Researcher: The target is a nucleotidyltransferase substrate binding protein like protein from bacteria: MLQKIHDKLEKLEKALEKLEFMLSKGIDKDRAYIDSSIQRFEFVFELFWKSLKAFLEYVGKPAIFPRQIFEEAYKGNLIDEEKTWLQMMKDRNQISHSYDESLADDIYNNIKTYLPILKGTFSKLKSLETDLVTNK

The starting antibody Fv is: VH: EVQLLESGGGLVQPGGSLRLTCATSGFTFSSYSMSWVRQAPGKGLEWVSSYRRNNDETYYADSVKGRFTISRDNSKSTLSLHMNSLRAEDSALYFCAKLEKPPGGPYVIDSWGQGTLVTVSS VL: DIQMTQSPSTLSASVGDRVTITCRASQSILVFLAWYQQKPGKAPKLLIYTASKLQSGVPSRFSGSGSGTEFTLTISSLQPDDFATYYCQHSFMTPSTFGQGTKVEIK

Backbone model:
Amino acid sequence: MLQKIHDKLEKLEKALEKLEFMLSKGIDKDRAYIDSSIQRFEFVFELFWKSLKAFLEYVGKPAIFPRQIFEEAYKGNLIDEEKTWLQMMKDRNQISHSYDESLADDIYNNIKTYLPILKGTFSKLKSLETDLVTNK
Amino acid sequence: EVQLLESGGGLVQPGGSLRLTCATSGFTFSSYSMSWVRQAPGKGLEWVSSYRRNNDETYYADSVKGRFTISRDNSKSTLSLHMNSLRAEDSALYFCAKLEKPPGGPYVIDSWGQGTLVTVSS
Amino acid sequence: DIQMTQSPSTLSASVGDRVTITCRASQSILVFLAWYQQKPGKAPKLLIYTASKLQSGVPSRFSGSGSGTEFTLTISSLQPDDFATYYCQHSFMTPSTFGQGTKVEIK
Repeated sequence: MLQKIHDKLEKLEKALEKLEFMLSKGIDKDRAYIDSSIQRFEFVFELFWKSLKAFLEYVGKPAIFPRQIFEEAYKGNLIDEEKTWLQMMKDRNQISHSYDESLADDIYNNIKTYLPILKGTFSKLKSLETDLVTNK
Repeated sequence: EVQLLESGGGLVQPGGSLRLTCATSGFTFSSYSMSWVRQAPGKGLEWVSSYRRNNDETYYADSVKGRFTISRDNSKSTLSLHMNSLRAEDSALYFCAKLEKPPGGPYVIDSWGQGTLVTVSS
Repeated sequence: DIQMTQSPSTLSASVGDRVTITCRASQSILVFLAWYQQKPGKAPKLLIYTASKLQSGVPSRFSGSGSGTEFTLTISSLQPDDFATYYCQHSFMTPSTFGQGTKVEIK
């Protein structure tokens, strides 16, 4: 149970470090850094909702779909607000449906504003995991 | 030093109304979530209402929903509880509570006022 | 709603005794539990937050443990100042309910 949470948070940390690294490189002429940043964000977003799902399963509140997971995570004080996470989901879904450079630029700029929230939330989930282990 | 001072309690008839006020000092009022917690004479603690700073959301216990309204005035650093349609079971000492959110955790009450007494009787 | 059940309702002990109070949640609350002390005629005071973390200024004889649905507050060596009623409260979700209280009486 806790090992599943630990493993997901370990993967999430590595993915988040790679996203932050790619965002720090800025924009290049052939758009490789933008495209890589968007791809890293998709990965980070997936790992986040799956990590939240693991916490919800641990407390006996299974949820299957990302929207439900964010709603239950907010109700259970795993995340501090819901709106930004739903906007992340919208941006991620738009990438999957179609791609153009104007949309990619908008999403890239949004990802920059998400990064502090992603990092802050990861830190909170990691602290919670540590507390769960310590109190076992 | 954090200080919470409740006022506005008193004797009121069933169906009546009261407005409780919590004057605060010693912290940046607008930066913290707040609660009202009550305790009937000789009984335990009961959460009544919370005001969440982050999204200005208000929350109420089922026993008071629709009758009580929590509000805040950041310019005066005061929290209020408007209580309408009061019942005998609302008789209690009402505490103002300051909430803190530790890292990775939910809200906890880190400071309490001394309470203001509400008595609902004929 | 999550119900919090404390046991015992009343406890009598002597100075120097080790005292344990139990709080049980009707469903998992992770570690989102706090313990409060209330002396007669006084406002409650926070003792323990996040199940086991000691609030600043609280004597080290107080400790908390547990996760999920079972939590304990322990006083390692009861002192005369510890005569009080103790409450647990979860903050996992709204409503954040309290246990019914445990009165600790000094023999």

Modeller: All structures and binding effects here are computed predictions, not measurements.

Researcher: Numbering sequentially along each chain, would light F32L likely compromise the binder's hold on the target?

Modeller: Yes, the predicted hold is far weaker. Light Phe32, in CDR-L1, rests against target Asn77 and Leu128. With leucine, no reliable binding arrangement emerges, so there are no new contacts to compare. The smaller side chain probably cannot replace the ring's broad surface. The starting design remains the running best.

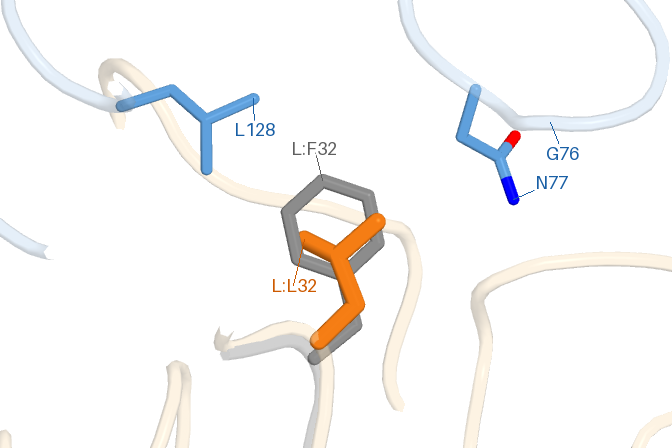
Light F32L beside target Asn77 and Leu128, with the old side chain gray, the new one orange and target residues blue. Here and below, any dashes link polar atoms that lie close in one sampled model; only those that persist from model to model count as bonds in the text.

Researcher: What's the verdict on heavy P106S?

Modeller: Favourable: predicted binding improves. Proline at this CDR-H3 position lies against target Asn77. Serine keeps that contact and adds a hydrogen bond, plausibly because its hydroxyl suits the asparagine's polar amide. This design becomes the running best.

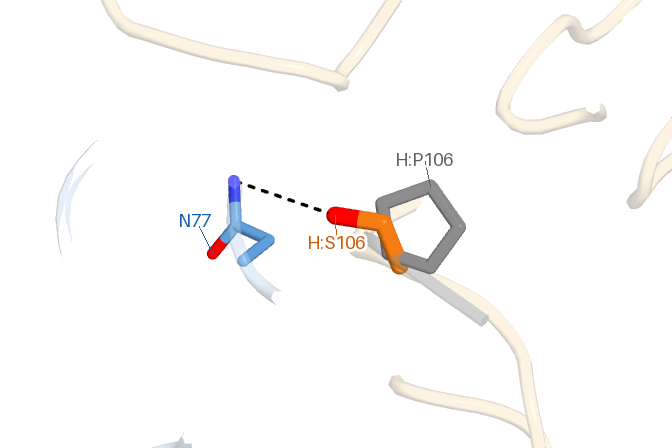
Heavy P106S beside target Asn77.

Researcher: What happens to binding if we go with heavy K101R and G104S?

Modeller: It is predicted to improve, and both CDR-H3 mutations carry forward. Heavy Arg101 keeps lysine's salt bridge to target Asp80, still near the like charge of target Lys124, and now also meets target Asn77 and hydrogen-bonds to its backbone. Where glycine only grazes the target helix, heavy Ser104 fits against target Ser127 and hydrogen-bonds to target Asp131. Either mutation could supply the gain.

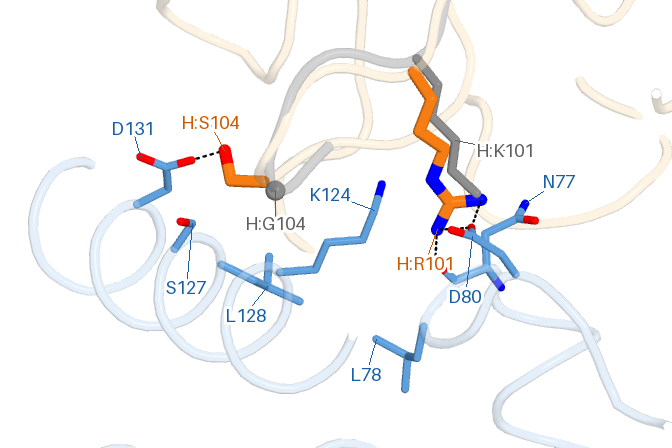
Heavy K101R and G104S among target Asn77, Asp80, Lys124, Ser127 and Asp131.

Researcher: Would heavy N54I, E57D, P102S and V108S likely compromise the hold?

Modeller: Unlikely; the modelled hold tightens, and all four join the running best. In CDR-H2, heavy Ile54 makes fuller contact with target Asp80 than asparagine does, while the shorter heavy Asp57 loses a hydrogen bond to target Tyr74. Heavy positions 102 and 108 have no lasting target contact before or after.

Nearby contacts shift too. Heavy Asn55 gains a hydrogen bond to the target Asp80 backbone, and heavy Ser104 reaches target Leu128. Target Asn77 now bonds to the heavy Gly105 backbone instead of heavy Arg101 and Ser106. The loops may settle better overall, but no single mutation can be credited.

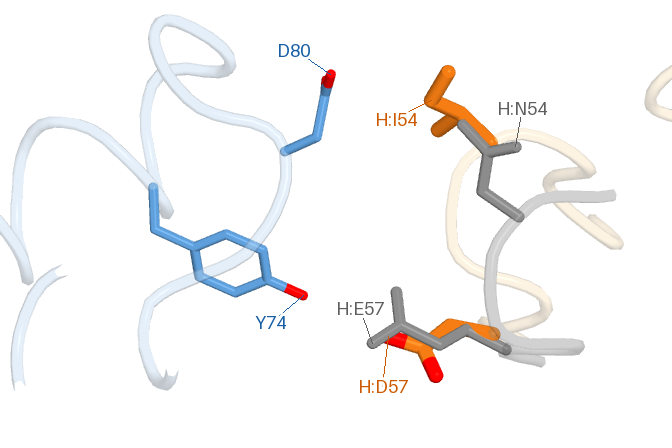
Heavy E57D and N54I near target Tyr74 and Asp80, with the old binder overlaid on the new pose.

Researcher: What's the verdict on light L30Q?

Modeller: Unfavourable, with weaker predicted binding. Light Leu30, in CDR-L1, nestles among target Tyr58, Val59, Leu128 and Leu132. Glutamine keeps only target Val59, suggesting that a polar amide suits this hydrophobic patch poorly. Light Ser28 and heavy Asn55 also lose contacts, and the running best keeps leucine.

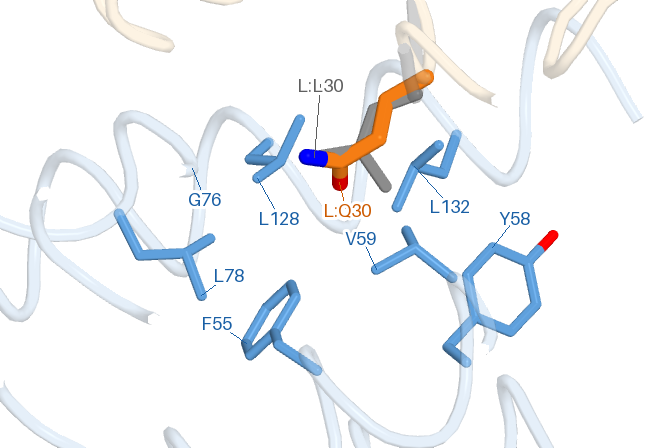
Light L30Q among target Tyr58, Val59, Leu128 and Leu132.

Researcher: What happens with heavy I54L and G105R plus light A51R and F92M?

Modeller: Predicted binding gets far weaker, so none is kept. In the running best, heavy Ile54 meets target Asp80, heavy Gly105 bonds to target Asn77, light Ala51 skims target Asn135, and light Phe92 covers target Gly76. The new design cannot be placed reliably on the target. Swapping an interface glycine for bulky arginine could disturb CDR-H3, but no contacts are available to confirm that.

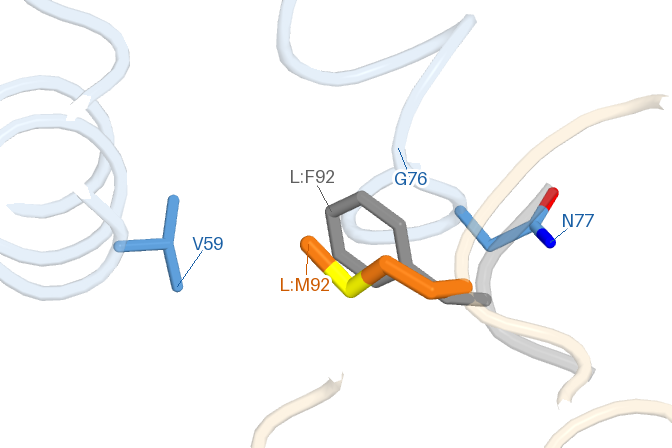
Light F92M near target Val59, Gly76 and Asn77.

Researcher: Would heavy R101Q and Y107R with light S52R and F92R likely loosen the hold?

Modeller: Yes, the predicted loss is large, and the running best stands. Heavy Gln101 gives up the salt bridge to target Asp80. Heavy Arg107, replacing a barely engaged tyrosine, takes it over and bonds to target Asn77. Light position 52 switches its hydrogen bond from target Asn135 to Thr134, and light Arg92 still meets target Gly76. Heavy Arg52 gains contacts while heavy Asn55 and light Met93 lose theirs. These trades do not readily explain so large a drop.

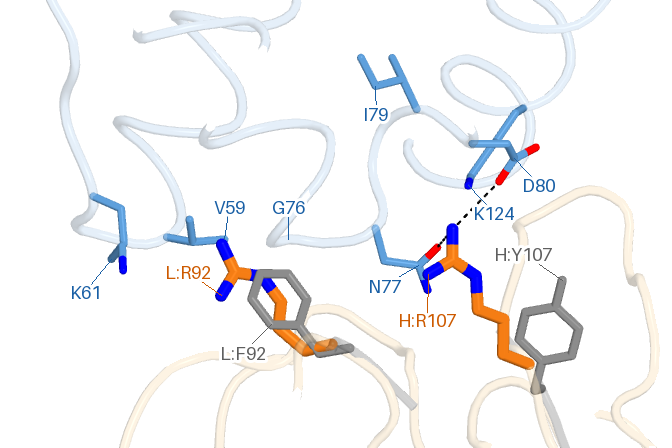
Light F92R and heavy Y107R near target Gly76, Asn77, Asp80 and Lys124.

Researcher: What's the verdict on heavy R101E and S104H?

Modeller: Unfavourable, with far weaker binding expected, so neither carries forward. Heavy Glu101 loses the salt bridge, and its negative charge is probably unwelcome near target Asp80. Heavy His104 still touches target Ser127 but loses serine's contacts with target Leu128 and Asp131, perhaps because the ring is too bulky to sit the same way.

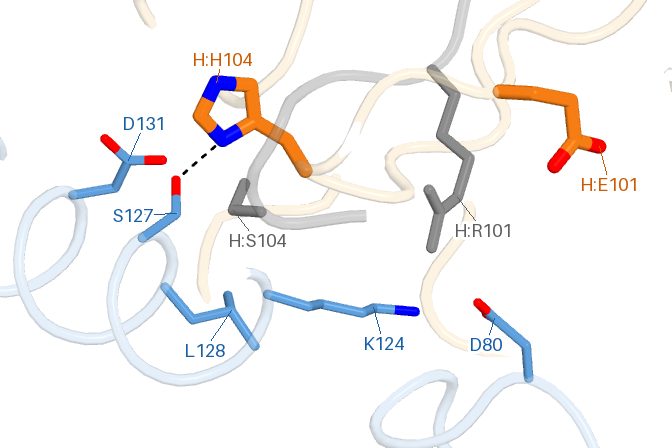
Heavy S104H and R101E near target Asp80, Ser127, Leu128 and Asp131.

Researcher: What happens if we go with heavy I54N, R101N and S104G plus light M93I?

Modeller: Modelled binding gets weaker, leaving the running best unchanged. Heavy Asn101 cannot form the salt bridge to target Asp80, heavy Gly104 lacks serine's grip on the target helix, and light Ile93 only brushes target Lys75, where methionine packs. Heavy Asn54 adds hydrogen bonds to target Tyr74 and Asp80, and heavy Arg52 gains some too, but apparently they do not compensate.

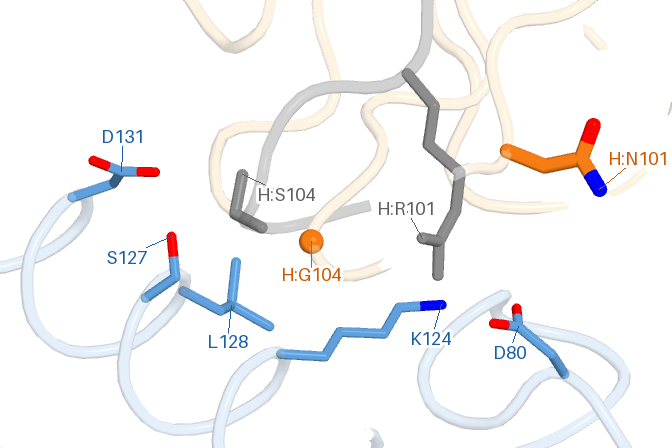
Heavy S104G and R101N near target Asp80, Lys124, Ser127 and Asp131.

Researcher: Would heavy R52G with light Q27H, F32E and K53H likely compromise the hold?

Modeller: Yes, severely in the prediction, so all are dropped. Light Glu32 hydrogen-bonds to target Asn77 but loses the ring's contact with target Leu128. Light His53 reduces a salt bridge with target Asp131 to a hydrogen bond, and light His27 loses the bond to target Lys61. Heavy position 52 has little contact to lose. Given light F32L, the missing ring is a reasonable suspect, though it is not isolated here.

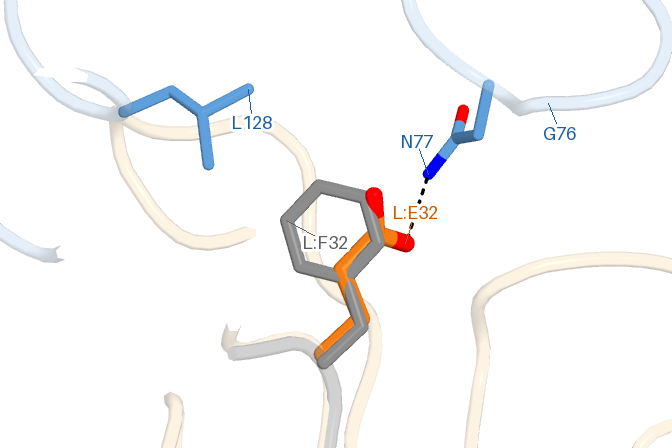
Light F32E beside target Gly76, Asn77 and Leu128.

Researcher: What's the verdict on heavy D57E, Y59R and Y107L with light A51G?

Modeller: Neutral. Predicted binding is about the same, and the running best stays. Heavy Glu57 gains a hydrogen bond to target Tyr74 as heavy position 59 loses one, which may balance out. Heavy position 107 and light position 51 make little or no contact either way.

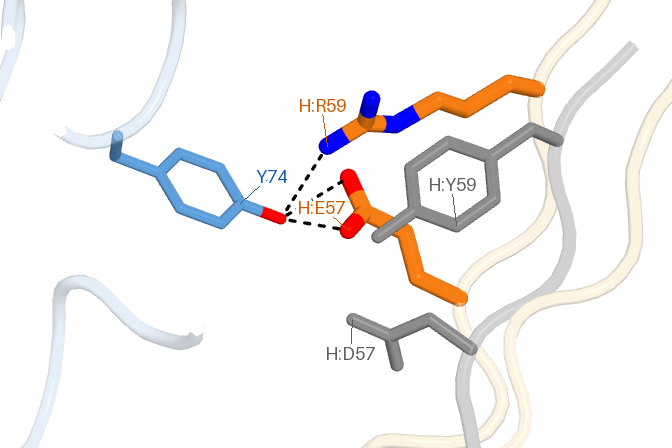
Heavy D57E and Y59R beside target Tyr74.

Researcher: What happens to binding with heavy Y59I and light V31N?

Modeller: It is predicted to get far weaker, so neither is kept. Heavy Ile59 cannot make tyrosine's hydrogen bond to target Tyr74. Light Val31 lies against target Asp131, Leu132 and Asn135, whereas asparagine retains only the leucine contact. Since the previous design tolerates losing heavy Tyr59, the valine may matter more, although that design has a replacement bond to target Tyr74.

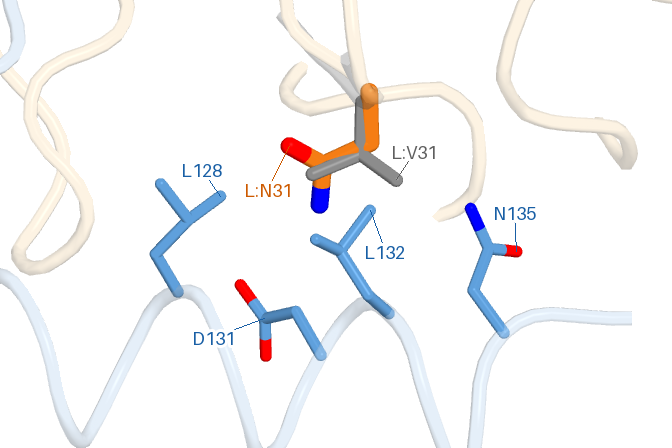
Light V31N beside target Asp131, Leu132 and Asn135.

Researcher: Would heavy S104E with light L30W, A51S and S91N likely weaken the hold?

Modeller: Yes, the expected hold is far weaker, with no dependable model of the complex, and the running best stands. Glutamate replacing heavy Ser104 might repel target Asp131, and tryptophan might overfill the hydrophobic patch that light Leu30 occupies. The design also replaces light Ser91, whose backbone bonds to target Asn77, and the scarcely engaged light Ala51. The cause remains uncertain.

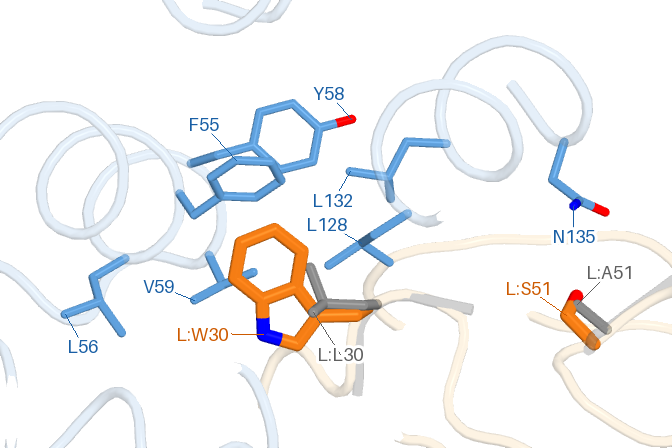
Light L30W and A51S near target Tyr58, Val59, Leu128, Leu132 and Asn135.

Researcher: What's the verdict on heavy Y59D with light S28G, A51R and F92Y?

Modeller: Neutral. Computed binding is roughly unchanged, so none carries forward. Light Gly28 trades packing against target Val59 for a backbone hydrogen bond. Light Tyr92 keeps target Gly76 and adds contacts with target Val59 and Asn77, while light Arg51 reaches beyond alanine to the backbones of target Asp131 and Thr134. Losses may offset these gains: heavy Asp59 lets go of target Tyr74, and light Gln27 of target Lys61.

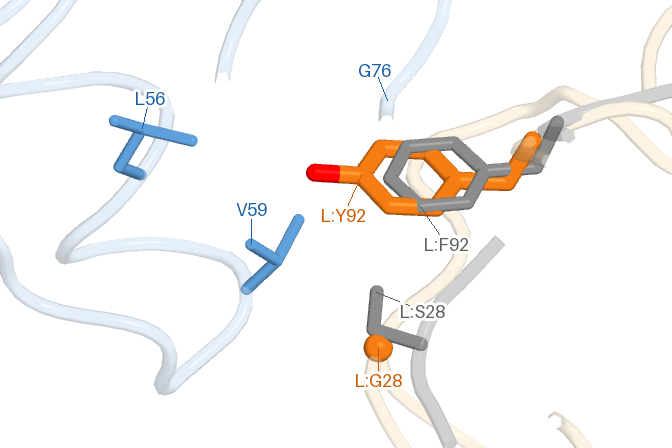
Light F92Y and S28G near target Leu56, Val59 and Gly76.

Researcher: What happens if we go with heavy I54T and Y107H?

Modeller: Predicted binding gets weaker, and both are dropped. Heavy Thr54 keeps isoleucine's contact with target Asp80 and adds a bond to its backbone, while heavy His107 engages target Asn77 more than tyrosine does. Heavy Arg52 gains contacts too. However, heavy Arg101 loses its salt bridge, and heavy Asn55 and Tyr59 their hydrogen bonds, which may outweigh the gains.

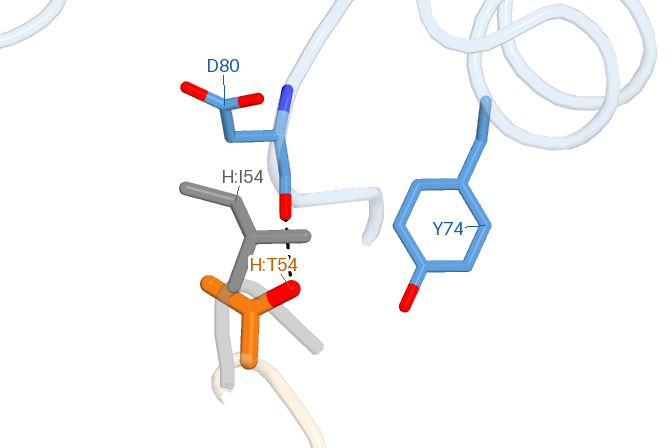
Heavy I54T near target Tyr74 and Asp80, with the old binder overlaid on the new pose.

Researcher: Would heavy D57Q likely compromise the hold?

Modeller: Unlikely; the predicted hold stays about the same. Both side chains only graze target Tyr74, suggesting that the charge matters little here. The running best keeps aspartate.

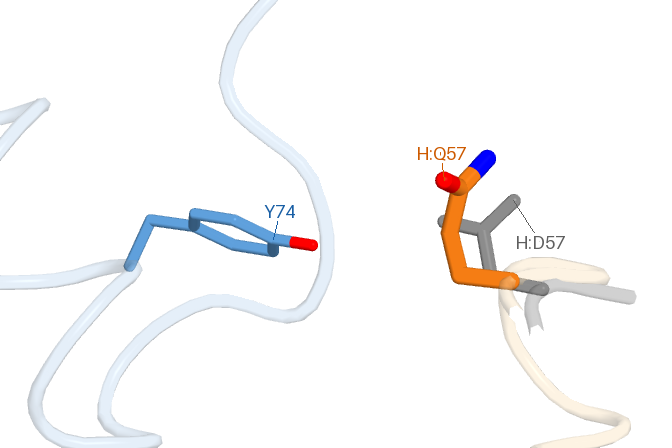
Heavy D57Q beside target Tyr74.

Researcher: Which design is best overall?

Modeller: The one carrying heavy N54I, E57D, K101R, P102S, G104S, P106S and V108S, with the light chain unchanged. It is predicted to bind far better than the start, with a confidently modelled interface: VH: EVQLLESGGGLVQPGGSLRLTCATSGFTFSSYSMSWVRQAPGKGLEWVSSYRRINDDTYYADSVKGRFTISRDNSKSTLSLHMNSLRAEDSALYFCAKLERSPSGSYSIDSWGQGTLVTVSS VL: DIQMTQSPSTLSASVGDRVTITCRASQSILVFLAWYQQKPGKAPKLLIYTASKLQSGVPSRFSGSGSGTEFTLTISSLQPDDFATYYCQHSFMTPSTFGQGTKVEIK

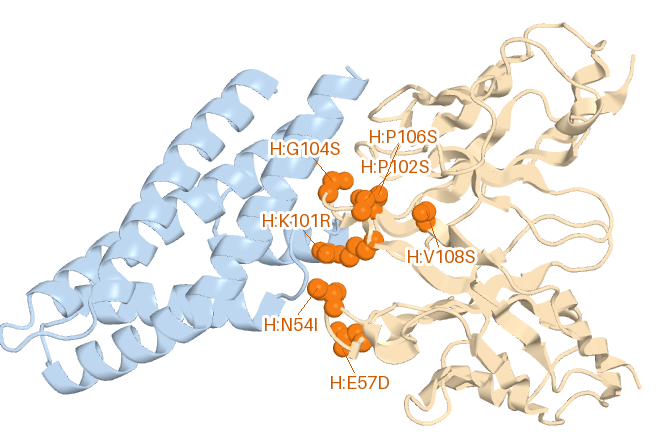
The whole final complex, with the target pale blue, the binder pale orange and side chains that differ from the start as orange spheres.

Researcher: What does this target want from a binder?

Modeller: The predictions favour a hydrophobic CDR-L1 against target Tyr58, Val59, Leu128 and Leu132. Single mutations support leucine at light 30 and phenylalanine at light 32, with less direct support for valine at light 31.

Around target Asn77, Asp80 and Asp131, they favour polar and positive partners. Serine at heavy 106 helps on its own. Combined mutations suggest keeping arginine at heavy 101 and lysine at light 53 for their salt bridges, a small hydrogen-bonding serine at heavy 104, and glycine at heavy 105. Heavy 57 appears more permissive.

They argue against making those CDR-L1 positions polar, removing the light Phe32 ring, crowding heavy 104 or 105, or giving up the heavy Arg101 salt bridge, even for extra hydrogen bonds elsewhere.